Our target is a PqqD family protein from Dermacoccus, or possibly one domain of it: MTWRIPGDVAVTYDETHERFWALRVGSREPHGLSVHGYVIWQAADGAASTEQVADRIAGEHEVDVTAVRCDVEAFVPHLLDVRLLDEVTA

Our starting binder is a nanobody: EVQLVESGGGLVQPGRSLTLSCAASGSISRSSLMGWYRQAPGKQRELVAAIIRDFAYYADSVKGRFTISRDNAKNSIYLQMNSLRPEDTALYYCARIVLFRGSGRYWGQGTQVTVSS

Predicted complex (target, then binder):
């Protein structure tokens, strides 16, 4: 099992509020993502677990994985729930 | 500490092109939000273009004329400025947003672009 960002998501950036807006084709409303949330979302593409997502972010941003683990574990389920992230059988 | 150094500014005639470069002195994540801002005399600093991974944003005033890009191997971002106009005259700054290790926006010293006939 791995996660994948669907190919049918449009993204815009709202500079005034420093937020991304992501809209999957067929959804009624876009979902707002902070810059932190956007990074977690992008790091989840192709990952198999929240641990792998946290490891990717920790390595890319040169921080201890404990600094990001809780945020990743809290946010990935939300991404799946709003269908900005799909589960794909390996 | 990562430092940002801009280059490529200059004096050019309207309609000409310039490429700005921003080099980081150390490793930065390609997942960092980086961008170009500009400030003309007497005006507020404004975001011109931003890039994170493969996503790019442009201010309406520069869409179709400016292109932001990133070279991950060189830890650099670029701003290709085509069809330059006098109102593009400004001091151009490279910036990045630091995530997960405190928050903040960090700036280079800027490079001047002057568009004048």
């Amino acid at each position: 099992m791995t996660w994948r960002i669907p190919g049918d998501v449009a993204v815009t950036y709202d500079e005034t509020h420093e937020r991304f807006w992501a809209l999957r084709v067929g959804s009624r409303e876009p979902h707002g993502l902070s810059v932190h949330g956007y990074v977690i979302w992008q790091a989840a593409d192709g990952a198999a677990s929240t641990e792998q997502v946290a490891d990717r972010i920790a390595g890319e941003h040169e921080v201890d994985v404990t600094a990001v683990r809780c945020d990743v574990e809290a946010f990935v389920p939300h991404l799946l729930d709003v269908r900005l992230l799909d589960e794909v059988t390996a | 500490e990562v430092q940002l150094v801009e280059s490529g500014g200059g004096l050019v005639q309207p309609g000409r092109s310039l490429t700005l470069s921003c080099a980081a002195s150390g490793s930065i994540s390609r997942s960092s939000l980086m961008g170009w801002y500009r400030q003309a005399p007497g005006k507020q600093r404004e975001l011109v273009a931003a890039i994170i991974r493969d996503f790019a944003y442009y201010a309406d005033s520069v869409k179709g004329r400016f292109t932001i890009s990133r070279d991950n191997a060189k830890n650099s971002i670029y701003l290709q400025m085509n069809s330059l106009r006098p109102e593009d005259t400004a001091l151009y700054y490279c910036a990045r947003i630091v995530l997960f290790r405190g928050s903040g926006r960090y700036w280079g010293q800027g490079t001047q672009v002057t568009v004048s006939s």

The site has two sides. On one, the target's strands present Val11, Thr12, Tyr13 and Phe20, with the acidic Glu15 and Glu18 nearby. On the other, its helices supply Val35, His36, Tyr38, Val39, Gln42, Ile57, Glu60 and His61. Numbering runs sequentially along each chain and follows no antibody scheme.

Nothing here has been measured: all structures and effects on binding are computed predictions. At each step we compare a variant with the parent sequence, meaning the best design so far.

## Step 1: Positions 33, 55 and 101

We begin with Leu33→Val + Phe55→Thr + Arg101→Thr. The binder's Leu33 touches target Tyr13 and Val35, its Phe55 covers the strands, and its Arg101 meets target Val63. The variant scores far below the parent sequence, with no reliable binding pose. Lost packing is plausible, but we cannot single out one mutation.

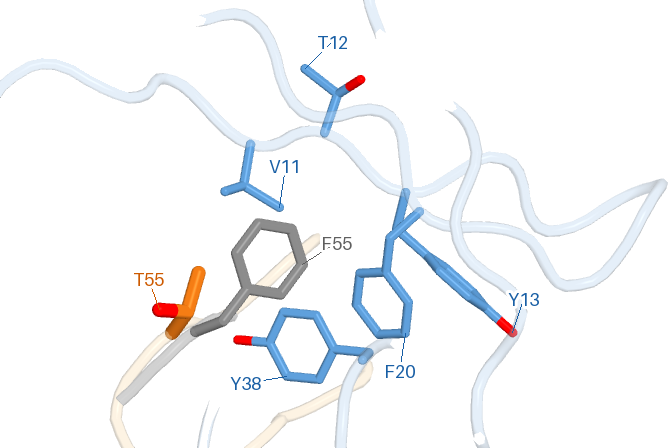
Phe55→Thr on the parent's pose, with the old side chain gray, the new one orange, and target residues including Tyr13 and Phe20 blue. Dashes in these pictures mark polar contacts in a single prediction; the discussion ignores those that don't recur across predictions.

## Step 2: Position 100

Phe100→Leu changes a CDR3 ring nestled among target His36, Val39, Ile57, His61, Val63 and Val68. This scores far below the parent, and its placement becomes uncertain. Leucine is also hydrophobic, so the pocket probably needs the ring's size and flat shape.

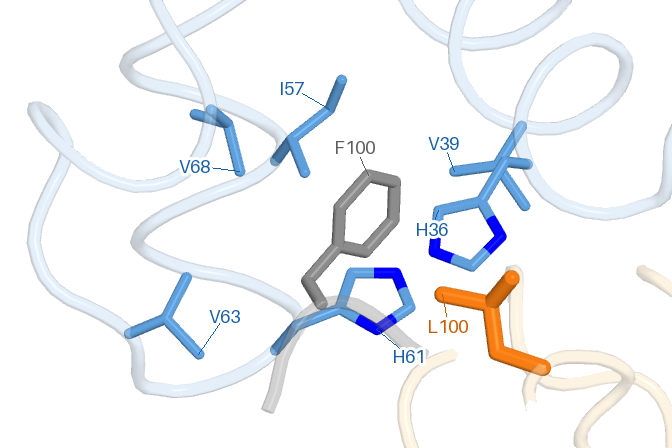
Phe100→Leu on the parent's pose, among target His36, Val39, Ile57 and His61.

## Step 3: Position 52

In CDR2, Ile52→Met replaces a side chain resting against target Phe20 and Tyr38. The score falls far below the parent's. No convincing complex emerges; perhaps flexible methionine fills this space less well than compact, branched isoleucine.

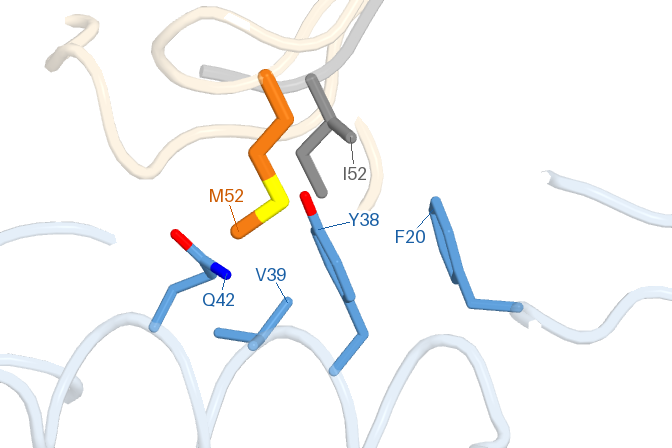
Ile52→Met beside target Phe20, Tyr38, Val39 and Gln42.

## Step 4: Position 31

Ser31→Asn alters a CDR1 residue that hydrogen-bonds to target Glu60. It scores far below the parent sequence and cannot be placed with confidence. Asparagine can also donate hydrogen bonds, but its longer side chain may not suit the spacing.

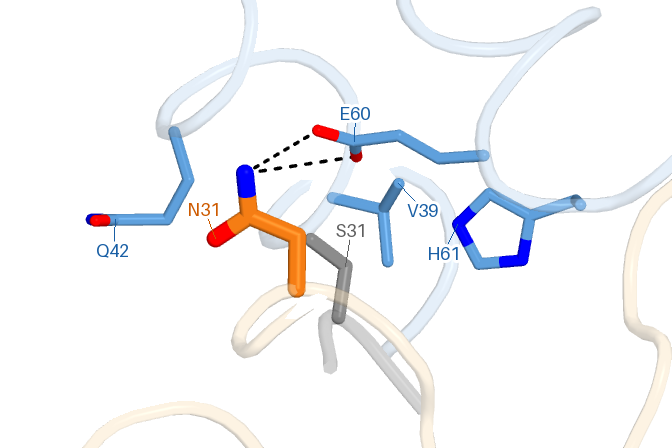
Ser31→Asn near target Glu60 and His61.

## Step 5: Position 33

Next comes Leu33→Phe, where the leucine lies against target Tyr13 and Val35. This one scores above the parent, and we carry it forward. The ring keeps both partners and adds target Phe20, while the binder's Phe100 picks up target Ile40. A larger, aromatic side chain seems to bridge strands and helix more fully.

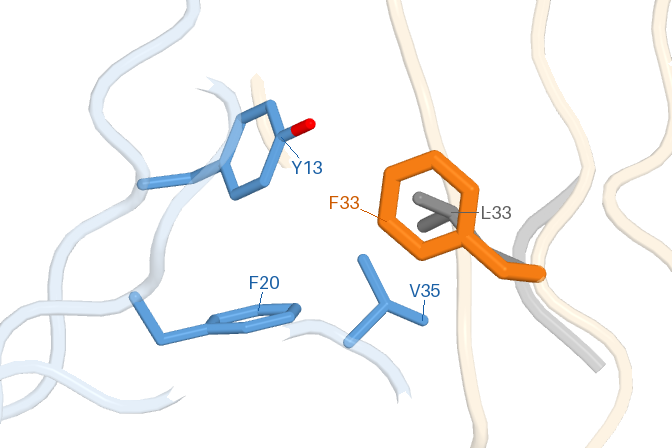
Leu33→Phe with target Tyr13, Phe20 and Val35.

## Step 6: Position 55

Phe55→Gln exchanges the ring lying across target Val11, Thr12, Tyr13 and Phe20 for an amide. The result is far below the parent, without a dependable pose. A polar, flexible chain is probably a poor cover for this largely nonpolar patch.

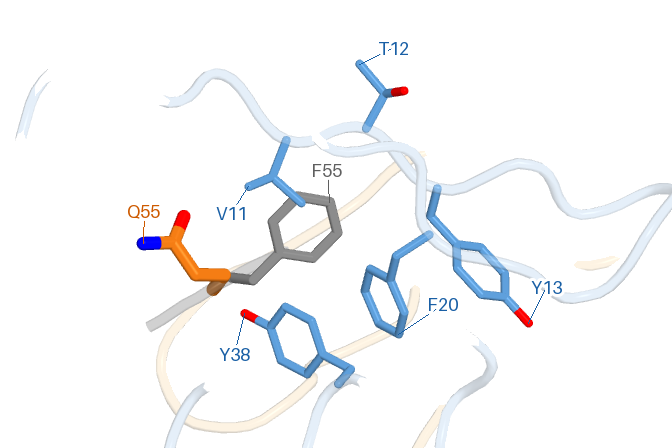
Phe55→Gln on the parent's pose, facing target Val11, Tyr13 and Phe20.

## Step 7: Position 57

Now consider Tyr57→Ile. The binder's tyrosine leans on target Tyr13 and Glu15 and hydrogen-bonds to the latter. The variant scores far below the parent sequence. Isoleucine touches target Tyr13 and Phe20 but loses Glu15, suggesting that nonpolar contact cannot make up for that polar link.

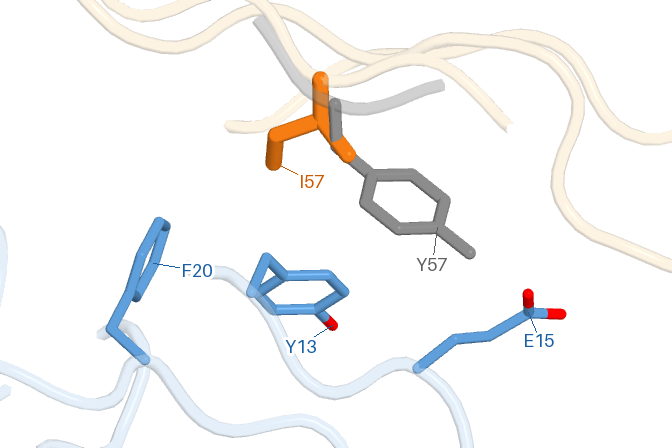
Tyr57→Ile beside target Tyr13, Glu15 and Phe20.

## Step 8: Positions 55, 100 and 105

Phe55→Trp + Phe100→Leu + Arg105→Asn changes the ring on the target's strands, the ring among its helices, and a salt bridge to its Glu18. Together they score far below the parent, leaving the pose unresolved. Phe100→Leu was already damaging alone, so we learn little about the other two.

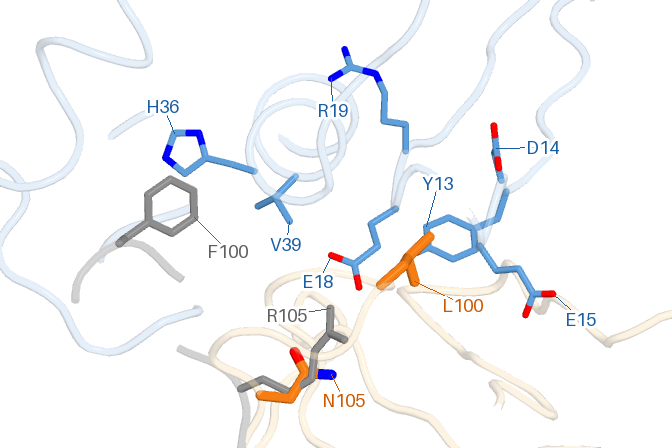
Phe100→Leu + Arg105→Asn on the parent's pose, with target Glu18, His36 and Val39.

## Step 9: Position 99

With Leu99→Pro, we replace a CDR3 contact to target Val35, His36 and His61. It scores below the parent. Proline retains only His61, which the binder's Phe100 now loses, although binder Ile97 reaches target Val35. Proline's short reach and constrained backbone may rearrange the loop's packing.

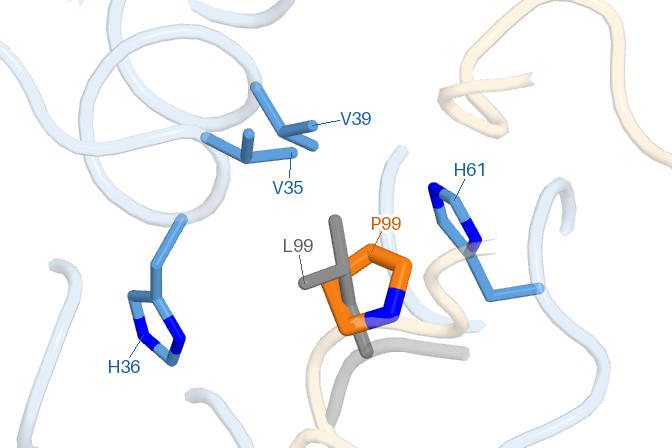
Leu99→Pro next to target Val35, His36 and His61.

## Step 10: Position 55

Phe55→Val takes us back to the ring over target Val11, Thr12, Tyr13 and Phe20. Valine scores far below the parent sequence, and no trustworthy pose is found. Being hydrophobic is apparently insufficient; valine is probably too small to span the patch.

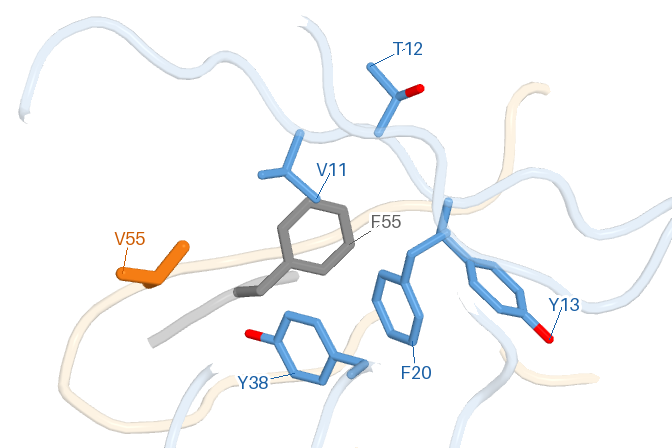
Phe55→Val opposite target Val11, Thr12, Tyr13 and Phe20.

## Step 11: Position 57

Tyr57→Asn puts a small amide where tyrosine meets target Tyr13 and Glu15. We get a score far below the parent's and an uncertain placement. Asparagine offers hydrogen bonding, but likely lacks the reach and packing surface of tyrosine.

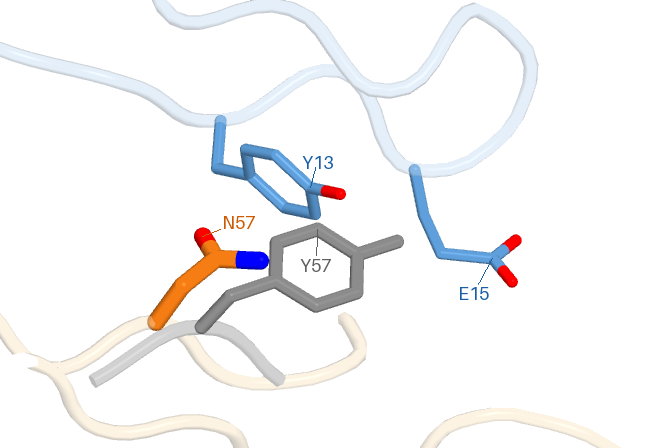
Tyr57→Asn with target Tyr13 and Glu15.

## Step 12: Position 55

Phe55→Glu brings an acid to the position covering the target's strands around Tyr13 and Phe20. This lands far below the parent, with no settled pose. Burying a charge against nonpolar groups is costly, which may compound the loss of the ring.

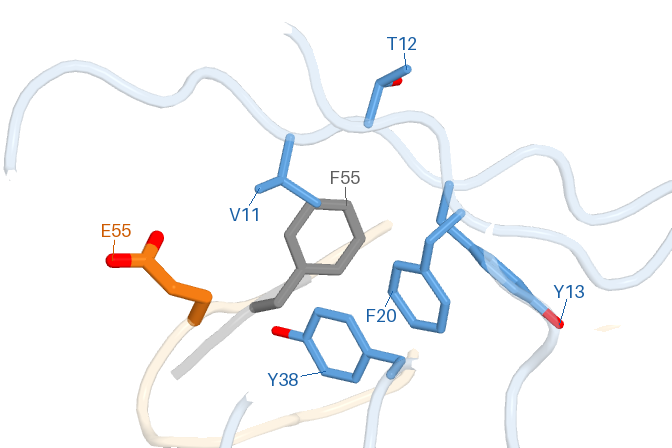
Phe55→Glu facing target Val11, Tyr13 and Phe20.

## Step 13: Positions 52, 55 and 56

Ile52→Leu + Phe55→Glu + Ala56→Leu all fall in CDR2. The first two original residues share target Phe20, while the alanine has no consistent partner. The combination scores far below the parent and gives no reliable complex. The glutamate could account for that alone, leaving both leucines unjudged.

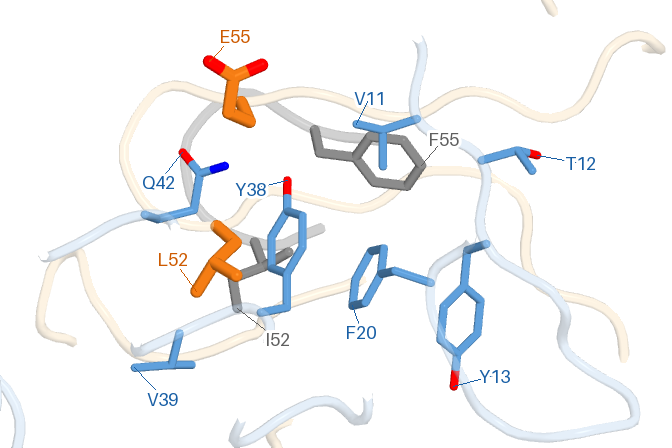
Ile52→Leu + Phe55→Glu near target Tyr13, Phe20 and Tyr38.

## Step 14: Position 53

Arg53→Tyr replaces a residue that touches target Gln42 and forms a salt bridge with target Glu60. The variant scores above the parent sequence and takes its place. Tyrosine keeps Gln42 and gives up the bridge. Binder Ser31 gains a hydrogen bond to target His61, while binder Ser29 loses one to the Glu60 backbone and binder Phe100 leaves target Ile40. These mixed changes don't clearly explain the gain, though a ring may sit better on the helix.

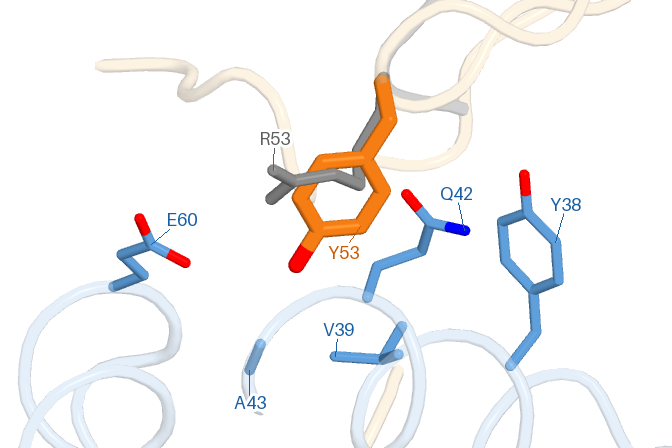
Arg53→Tyr with target Tyr38, Gln42 and Glu60.

## Step 15: Position 57

Tyr57→Lys swaps the partner of target Tyr13 and Glu15 for a positive charge. It scores below the parent. Lysine hydrogen-bonds to the Glu15 backbone and forms a salt bridge with target Glu18, and further polar contacts appear elsewhere. However, binder Phe33 loses target Tyr13 and Phe20, and binder Ile52 also loses Phe20. That packing seems to be worth more than the added polar links.

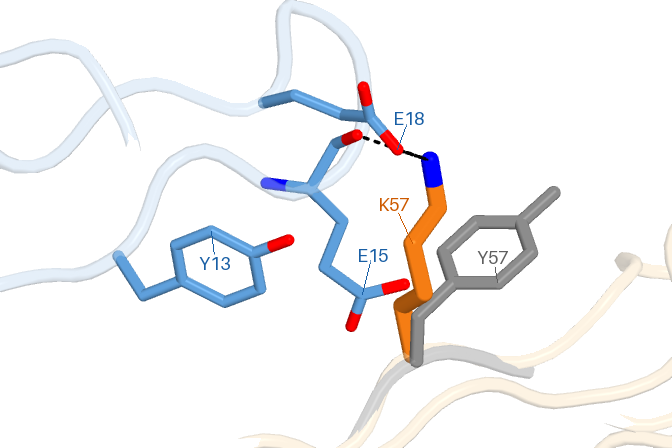
Tyr57→Lys with target Tyr13, Glu15 and Glu18, the parent overlaid on the new pose.

## Step 16: Positions 55, 100 and 101

Phe55→Tyr + Phe100→Asp + Arg101→Ile alters the contacts with the target's strands, helical pocket and Val63, respectively. The score is far below the parent's, and the pose is in doubt. Aspartate in a hydrophobic pocket is a reasonable suspect, but its effect is not isolated.

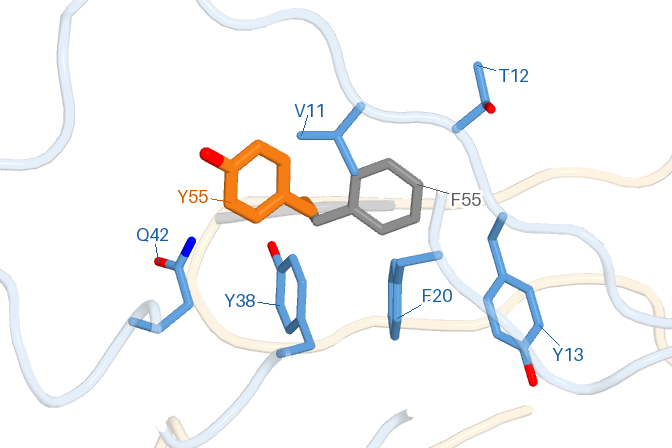
Phe55→Tyr on the parent's pose, beside target Tyr13, Phe20 and Tyr38.

## Step 17: Positions 32, 56 and 97

Ser32→Asp + Ala56→Leu + Ile97→Leu changes one residue in each CDR, none in steady contact with the target. This scores above the parent, so all three are kept. Binder Leu97 now rests on target Val35, Asp32 just grazes target His61, and Leu56 still has no regular partner. Binder Ser29 loses touch with target Glu60. The added packing may help, but we cannot apportion the credit.

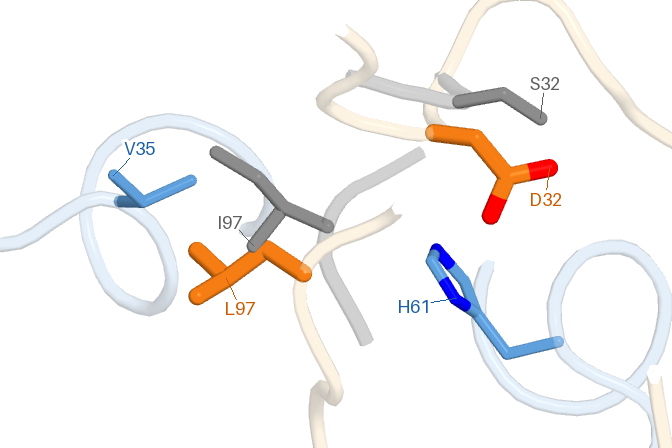
Ser32→Asp + Ile97→Leu with target Val35 and His61.

## Step 18: Positions 53, 55 and 57

Take Tyr53→Asp + Phe55→Glu + Tyr57→Phe. In the parent, Tyr53 lies against target Tyr38 and Gln42, Phe55 covers the strands, and Tyr57 hydrogen-bonds to target Glu15. The variant scores far below it, with no credible pose. Phe55→Glu alone had a similar effect, so the other mutations remain hard to read.

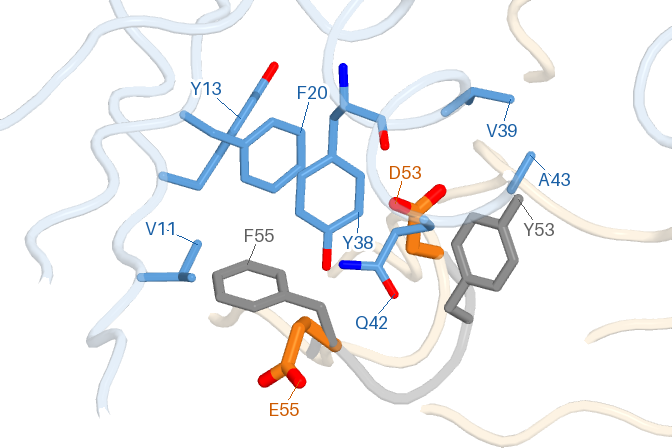
Tyr53→Asp + Phe55→Glu on the parent's pose, near target Tyr13, Phe20, Tyr38 and Gln42.

## What the predictions favor

The best design is that of step 17, which scores far above the start and has a confidently predicted interface. It carries Ser32→Asp + Leu33→Phe + Arg53→Tyr + Ala56→Leu + Ile97→Leu.

Here is its sequence: EVQLVESGGGLVQPGRSLTLSCAASGSISRSDFMGWYRQAPGKQRELVAAIIYDFLYYADSVKGRFTISRDNAKNSIYLQMNSLRPEDTALYYCARLVLFRGSGRYWGQGTQVTVSS

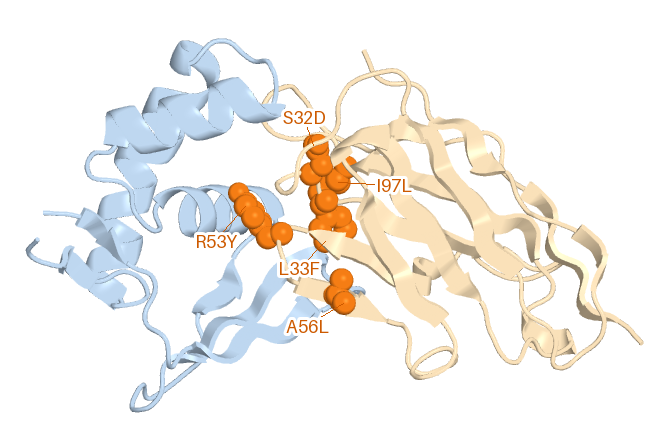
The final complex, with the target pale blue, the binder pale orange, and side chains that differ from the start as orange spheres.

For this target, the predictions favor well-fitted aromatic packing on both sides of the site. Binder Phe55 covers the strands, binder Phe100 fills the helical pocket, and binder Phe33 spans target Tyr13, Phe20 and Val35. Around these rings, the binder does best with isoleucine at 52, tyrosine at 53 and leucine at 99. Its Leu97 adds contact with target Val35, though its separate value is untested.

At the edges, the favored polar partners are a small serine at binder position 31, hydrogen-bonding to target Glu60 and His61, and a tyrosine at 57, reaching target Glu15. Binder Arg105 pairs with target Glu18, but is never changed alone.

The predictions argue against small or acidic replacements for the binder's Phe55, or an amide there, and against leucine at 100, proline at 99, methionine at 52, asparagine at 31 and giving up the ring at 57. Extra salt bridges do not guarantee better predicted binding, especially when they cost packing against the target's Tyr13 and Phe20.